Biochemist: The target is a bacterial arsenate reductase: MLKIYEYKNCSTCKKAIKFLDSSDLEYKAIPIVDQPPSKAEIKKMLSYLDGDIKKLFNTSGQVYREMGLKEQLPNMSSTEAIELLSEHGKLIKRPFLIGKDFGTVGFKEDRWSDLLL

The starting antibody Fv, with heavy (HC) and light (LC) chains each numbered sequentially, is: VH: QVQLVQSGAEVKKPGASVKVSCKAFGYHFKYHRIHWVRQAPGQGLEWVGWIRPFNSETNYAQKFQGRVTMTRDTSISTAYMELSRLRSDDTAVYYCARARGRYRGLDIWGQGTMVTVSS VL: DIQMTQSPSSVSASVGDRVTIACRASESISADLNWYQQRPGKAPQLLIYAASSLESGVPSRFSGSGSGTDFTLTINSLQPEDFATYYCQQTKSDPLTFGGGTKLEIK

Here is the predicted structure of the unmutated complex.
């Protein structure tokens, strides 16, 4: 089952949902703040992002700035980062799309076409 | 109702070219690959290739490489297959078919276009 | 290219029979295999995708199984409308090769 973790007030997430609907794909939409991805799902996504922990973070978000993560993240272990993301859905880059054997964060139509179509 | 409607039968001489059209109805044409599959009389199915209408990306079976060109016009929801330097063994019914995502197979097929190549 | 071998090339059976059609890949294709039905004079129709998943609207008497190199299509309680030719297709890698077909004749 294809899952998309998304945020209701995010225009990029709305574009991604429209893309999935236009492609007649079956998926489950999950509110990322109320039900963030599990540690296991975040760890899997990290592997799909070639280990680039920063890509998992919503770096333009207020919570990211308020927690001083720009300064802290370079010295944070992947275990610590995954734990933090699992507890704070607003920190997670969205939309967060995960399938059986692939995943991506953020919406880019070319990338999603290559992955899904 | 979701369907694919193909252009009519063609009779060609060896060495000529043929261009078959495939018009889509009832779904978002841009977001589904179109595959082309042919079937010689009394024979099985043979995959020719696919086109991704989103960006015109194509992939062709090696035996057709250099002779087939697949294109599309998203403004009229239509895919095309052109086969050049026709030979008598290109005589077949040519089908277009829609793929629903990369995992779901060819769920909608056109009615087929008979192409006859005879001297 | 991945070669797909179907057997038998034809089979005759009676209404109500159970029929099994085999498809073998020249190398592992995991579960990336589809089954199609083609009635005389008609375009093929998708029956089964991903080796065992039944396409919407296909009767439950059809089932698919297998992974790796050996796959089976089973028709339980054969009906008159099941007279057709059946094709497997691998979808692991381009070119998306088909088996040679199995013609099912109903007595």
């Amino acid at each position: 089952m294809l899952k998309i973790y998304e945020y209701k007030n995010c225009s990029t997430c709305k574009k991604a949902i429209k893309f999935l609907d236009s492609s007649d794909l079956e998926y489950k939409a999950i509110p990322i703040v109320d039900q963030p991805p599990s540690k296991a799902e975040i760890k899997k996504m990290l592997s799909y992002l070639d280990g680039d922990i920063k890509k998992l973070f919503n770096t333009s978000g207020q919570v990211y700035r308020e927690m001083g993560l720009k300064e802290q993240l370079p010295n944070m272990s992947s275990t610590e980062a995954i734990e933090l993301l699992s507890e704070h859905g607003k920190l997670i880059k969205r939309p967060f799309l995960i399938g059986k054997d692939f995943g991506t964060v953020g919406f880019k139509e070319d990338r999603w076409s290559d992955l899904l179509l | 109702q979701v369907q694919l409607v193909q252009s009519g039968a063609e009779v060609k001489k060896p060495g000529a070219s043929v261009k078959v059209s495939c018009k889509a109805f009832g779904y978002h044409f841009k977001y589904h690959r179109i595959h082309w599959v042919r079937q010689a009389p009394g024979q099985g199915l043979e995959w020719v290739g696919w086109i991704r209408p989103f960006n015109s990306e194509t992939n062709y079976a090696q035996k057709f490489q250099g002779r087939v060109t697949m294109t599309r016009d998203t403004s009229i929801s239509t895919a095309y297959m052109e086969l050049s330097r026709l030979r008598s063994d290109d005589t077949a019914v040519y089908y277009c078919a829609r793929a629903r995502g990369r995992y779901r197979g060819l769920d909608i097929w056109g009615q087929g276009t008979m192409v006859t190549v005879s001297s | 290219d991945i070669q797909m071998t179907q057997s038998p090339s034809s089979v005759s059976a009676s209404v109500g029979d159970r029929v099994t059609i085999a498809c073998r890949a020249s190398e592992s294709i995991s579960a990336d295999l589809n089954w199609y039905q083609q009635r005389p004079g008609k375009a093929p129709q998708l029956l089964i995708y991903a080796a065992s998943s039944l396409e919407s609207g296909v009767p439950s008497r059809f089932s698919g199984s297998g992974s790796g190199t050996d796959f089976t299509l089973t028709i339980n309680s054969l009906q008159p409308e099941d007279f057709a030719t059946y094709y497997c297709q691998q979808t692991k890698s381009d070119p998306l090769t088909f088996g040679g077909g199995t013609k099912l004749e109903i007595k």

Structural biologist: None of these binders has been made or assayed; structures and outcomes alike are predictions.

Biochemist: Does HC R52H make this Fv a weaker binder?

Structural biologist: Yes, it is predicted to be weaker. This CDR-H2 arginine forms a salt bridge with target D114 and hydrogen-bonds to the backbone of target L117. Histidine, shorter and mostly neutral, probably cannot do the same, though the variant has no reliable pose. The starting design remains our baseline.

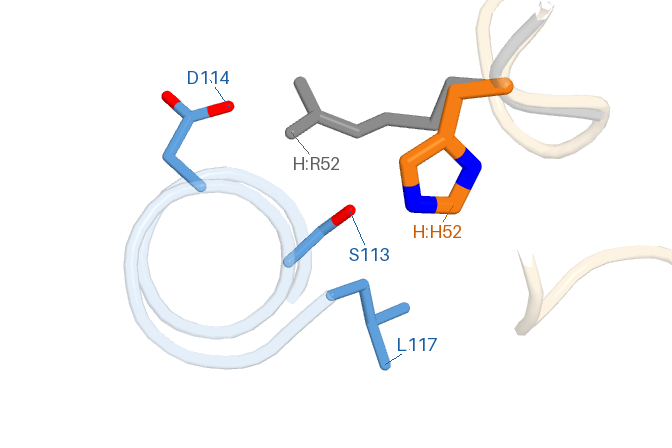
HC R52H is overlaid on the baseline pose near target S113, D114 and L117, with the old side chain gray, the new one orange and target residues blue. The close-ups each come from a single predicted structure, whose polar contacts are dashed; the text counts only contacts that most of the models share.

Biochemist: I'm deciding whether to order HC E57K with LC A31D. Does it bind better or worse than the baseline?

Structural biologist: Far better, by prediction, so it becomes the baseline. In CDR-H2, a glutamate unfavorably close to target D114 becomes a lysine that pairs with it. In CDR-L1, alanine has no consistent partner, whereas aspartate forms a salt bridge with target K100, as LC D32 now does too. Charge matching likely explains the gain, but neither mutation is isolated.

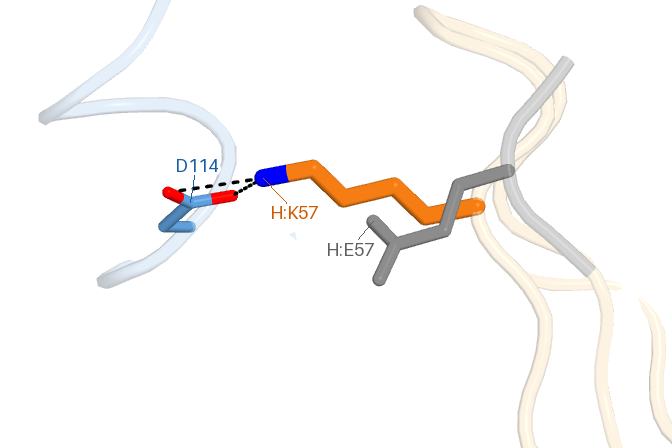
HC E57K is shown with target D114.

Biochemist: Is HC R33N worth pursuing for binding?

Structural biologist: Yes, it is predicted to bind better, and we carry it forward. This CDR-H1 residue still rests against target L117, although arginine's hydrogen bond to that backbone is absent here. The contacts don't explain the gain; perhaps a smaller residue fits more easily.

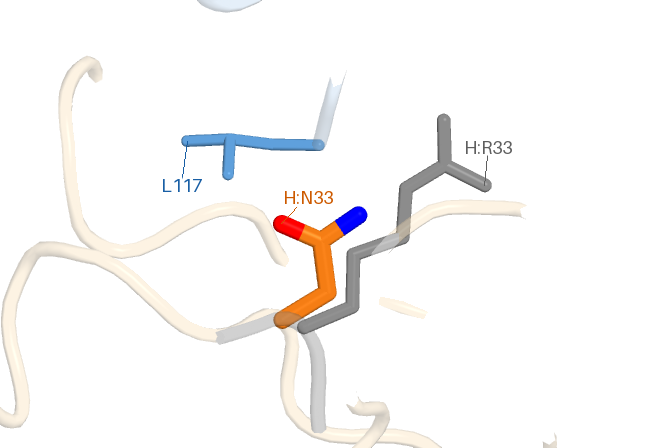
HC R33N is shown with target L117.

Biochemist: What would you expect from HC F54L with LC D32Y?

Structural biologist: Expect stronger binding, probably; both join the baseline. In CDR-H2, phenylalanine touches target F19, E109, S113 and L117, while leucine keeps only E109. LC Y32 trades the salt bridge to target K100 for packing and hydrogen bonding with target D101, which loses its bond to HC Y103. HC R52 gains a hydrogen bond to target S113's backbone, and LC S30 to target K100. These polar contacts may outweigh the lost packing.

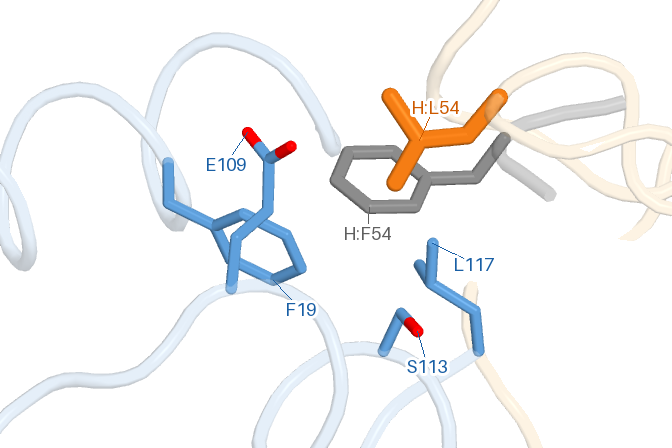
HC F54L is shown with target F19, E109, S113 and L117.

Biochemist: Does HC N33Y with HC S56G weaken the interaction?

Structural biologist: Yes, greatly, in the prediction, and no trustworthy pose emerges. In the current baseline, HC N33 both touches target L117 and hydrogen-bonds to its backbone, while HC S56 has no stable contact. Tyrosine may be too bulky there, though glycine could also loosen CDR-H2.

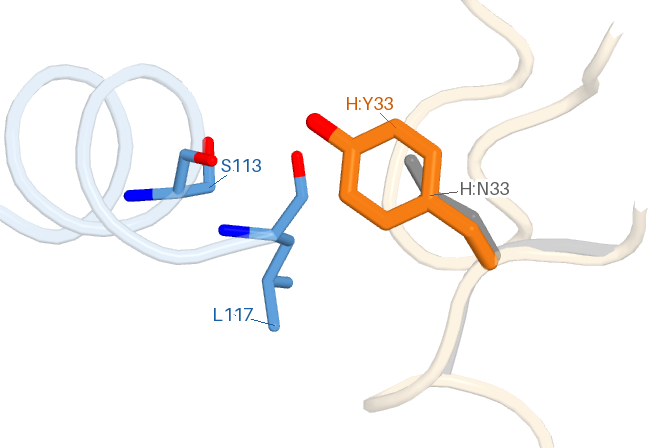
HC N33Y is overlaid on the baseline pose near target S113 and L117.

Biochemist: Do HC Y31E and HC G101F make it a weaker binder?

Structural biologist: Yes, far weaker as modelled. The CDR-H1 tyrosine lies across target F19, S22 and S23; glutamate retains only S22, and neighboring HC H32 loses its hydrogen bonds. In CDR-H3, phenylalanine presses against target L25, which glycine only grazes. Either mutation might unseat CDR-H1.

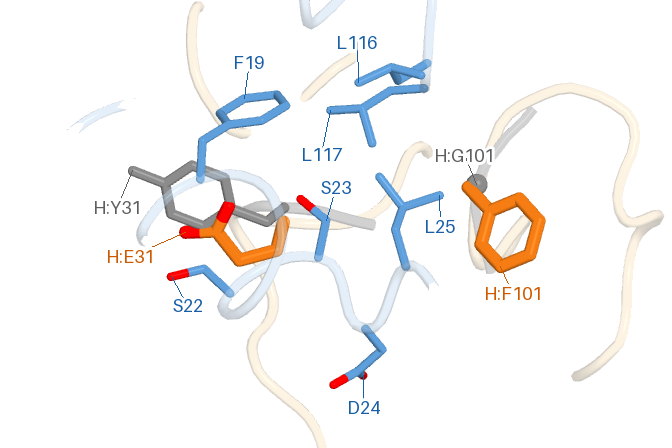
HC Y31E and G101F are shown with target residues including F19, S22, S23 and L25.

Biochemist: Before I order HC R104F with LC D31E, is it better or worse than the baseline?

Structural biologist: Worse; predicted binding drops. The CDR-H3 arginine only brushes target E26, and phenylalanine settles against target L25. LC E31 keeps the salt bridge to target K100, but LC S30 loses its hydrogen bond there. The longer acid may disturb that arrangement, or losing positive charge near target E26 may hurt.

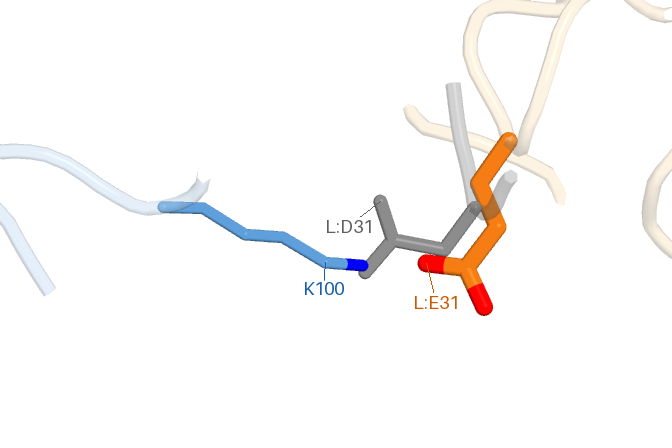
LC D31E is shown with target K100.

Biochemist: Is HC L54H with LC D31S worth pursuing?

Structural biologist: No, it is predicted to bind worse. Histidine stays against target E109 and adds a hydrogen bond to target S113, but serine gives up the salt bridge to target K100. That lost charge pair is a plausible cause, though histidine may contribute.

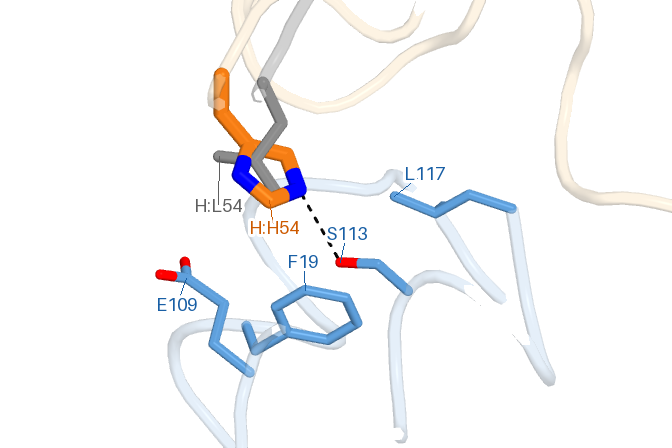
HC L54H is shown with target F19, E109, S113 and L117.

Biochemist: What would you expect if HC H32A and HC L54F were applied?

Structural biologist: Expect weaker binding, likely. The CDR-H1 histidine nestles against target S23 and D24, hydrogen-bonding to D24 and the S23 backbone; alanine loses all of that. Phenylalanine regains its broader packing, but HC R52 loses its bond to target S113. The extra hydrophobic contact apparently doesn't compensate.

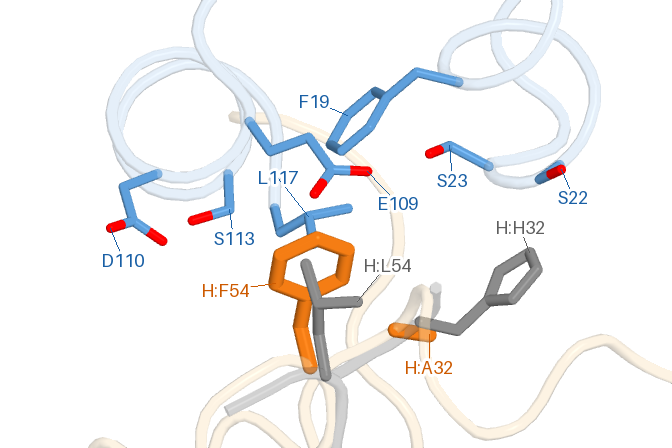
HC H32A and L54F are shown with target residues including F19, S23, E109 and S113.

Biochemist: Does HC L54P weaken the interaction?

Structural biologist: Yes, the computed interaction is much weaker. Proline scarcely reaches target E109, where leucine sits snugly, and HC R52 no longer lies against target L117. Proline's constrained backbone may distort CDR-H2.

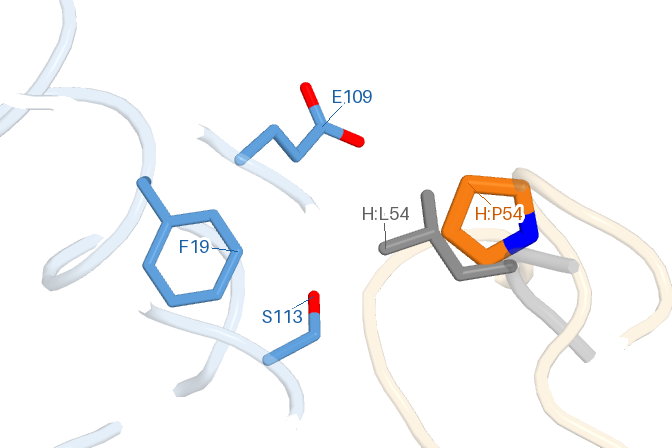
HC L54P is shown with target F19, E109 and S113.

Biochemist: Does HC N33R make it a weaker binder?

Structural biologist: Yes, far weaker by prediction. Arginine makes the same kinds of contact with target L117 as asparagine, but HC H28 loses its packing against target S22, and HC H32 its hold on target S23. The longer side chain may shift CDR-H1, consistent with the earlier gain from shortening it.

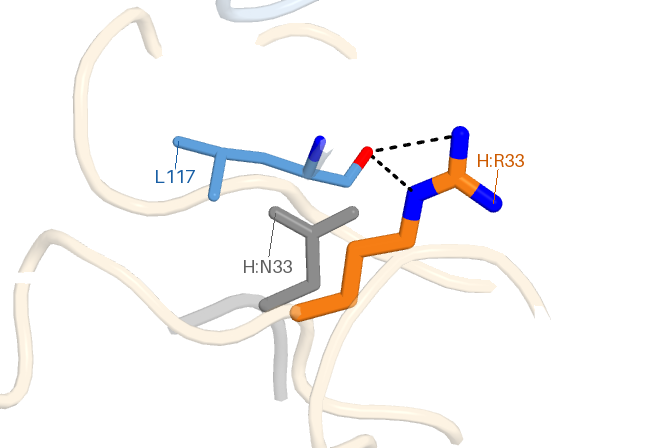
HC N33R is shown with target L117.

Biochemist: I'm considering ordering HC R100F. Better or worse than the baseline?

Structural biologist: Much worse; predicted binding falls sharply. This CDR-H3 arginine forms a salt bridge with target E26 and hydrogen-bonds to the backbone of target D24. Phenylalanine's ring can do neither, which probably explains it, although the variant cannot be placed with confidence.

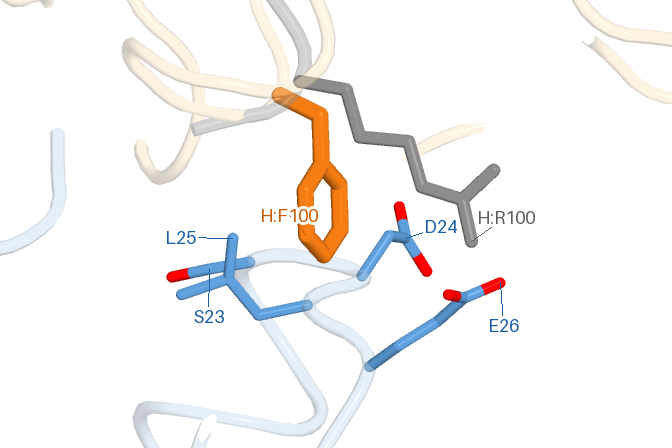
HC R100F is overlaid on the baseline pose near target S23, D24, L25 and E26.

Biochemist: Is HC H28S with HC Y31H worth pursuing?

Structural biologist: Not for binding; the prediction is about the same, so the baseline stays. Serine only skims target S22, which HC H28 rests on, while HC H31 covers target F19, S22 and S23 as tyrosine does. That suggests HC position 28 is tolerant and another ring can serve at 31.

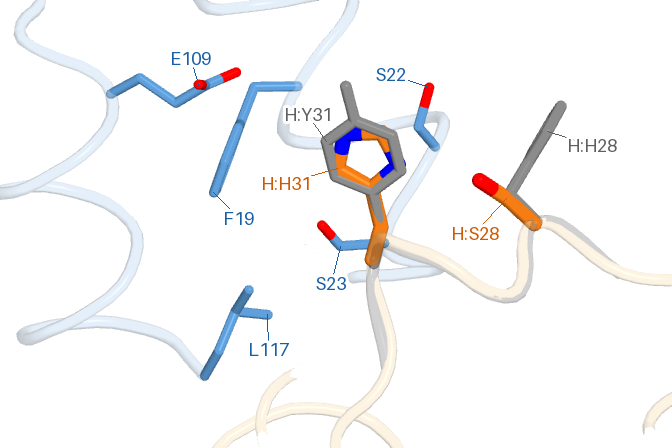
HC H28S and Y31H are shown with target residues including F19, S22 and S23.

Biochemist: What would you expect from HC L54T?

Structural biologist: Expect weaker binding, likely. Threonine makes only glancing contact with target E109 and S113. Target L117 also loses its hydrogen bond from HC N33 and its packing with HC R52. Threonine may be too short to fill leucine's place.

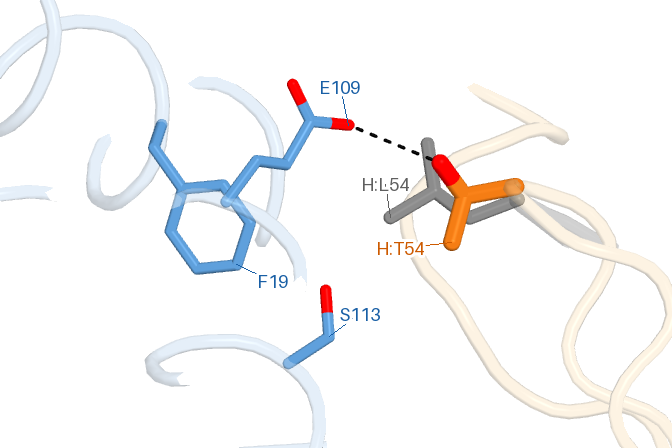
HC L54T is shown with target F19, E109 and S113.

Biochemist: Does HC N33F weaken the interaction?

Structural biologist: Yes, severely, according to the prediction, which gives no dependable pose. The ring cannot replace asparagine's hydrogen bond to target L117. Since arginine can make that bond and also fares poorly, bulk seems the likelier shared problem.

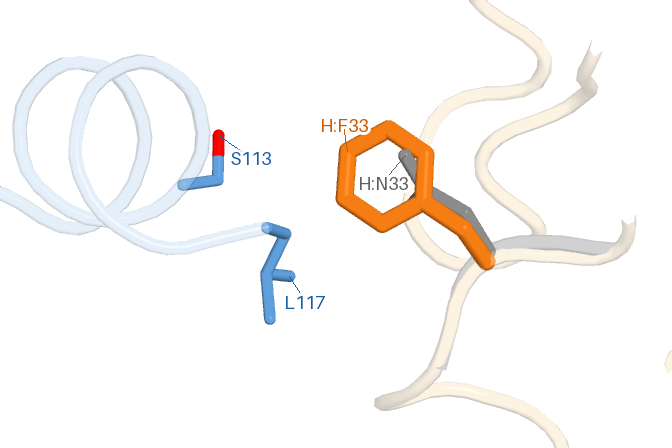
HC N33F is overlaid on the baseline pose near target S113 and L117.

Biochemist: Which design ranks best overall?

Structural biologist: The one carrying HC R33N, F54L and E57K with LC A31D and D32Y, predicted to bind far better than the start: VH: QVQLVQSGAEVKKPGASVKVSCKAFGYHFKYHNIHWVRQAPGQGLEWVGWIRPLNSKTNYAQKFQGRVTMTRDTSISTAYMELSRLRSDDTAVYYCARARGRYRGLDIWGQGTMVTVSS VL: DIQMTQSPSSVSASVGDRVTIACRASESISDYLNWYQQRPGKAPQLLIYAASSLESGVPSRFSGSGSGTDFTLTINSLQPEDFATYYCQQTKSDPLTFGGGTKLEIK

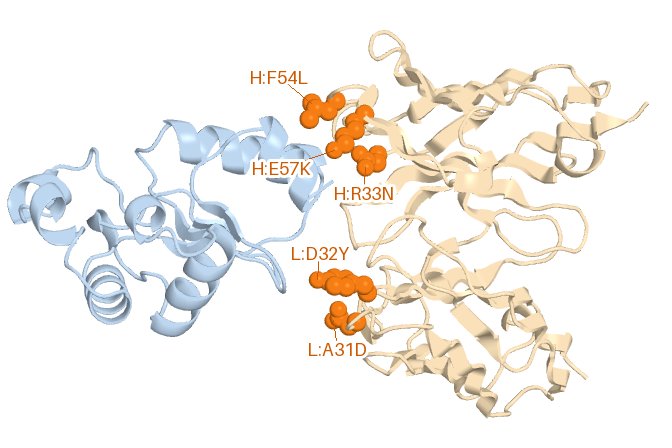
The whole final complex is shown with the target pale blue, the binder pale orange and side chains that differ from the start as orange spheres.

Biochemist: So what does this target want from a binder?

Structural biologist: The predictions favor complementary charges: HC R52 and K57 at target D114, HC R100 at target E26, and LC D31 at target K100. They favor compact, polar asparagine at HC 33 against target L117, and leucine at HC 54 against target E109. Less certainly, because the evidence comes from paired mutations, they favor a ring at HC 31 over target F19, S22 and S23, histidine at HC 32 by target D24, and tyrosine at LC 32 by target D101.

They argue against an acid facing target D114, bulky residues at HC 33, proline or threonine at HC 54, and giving up the arginines at HC 52 and 100.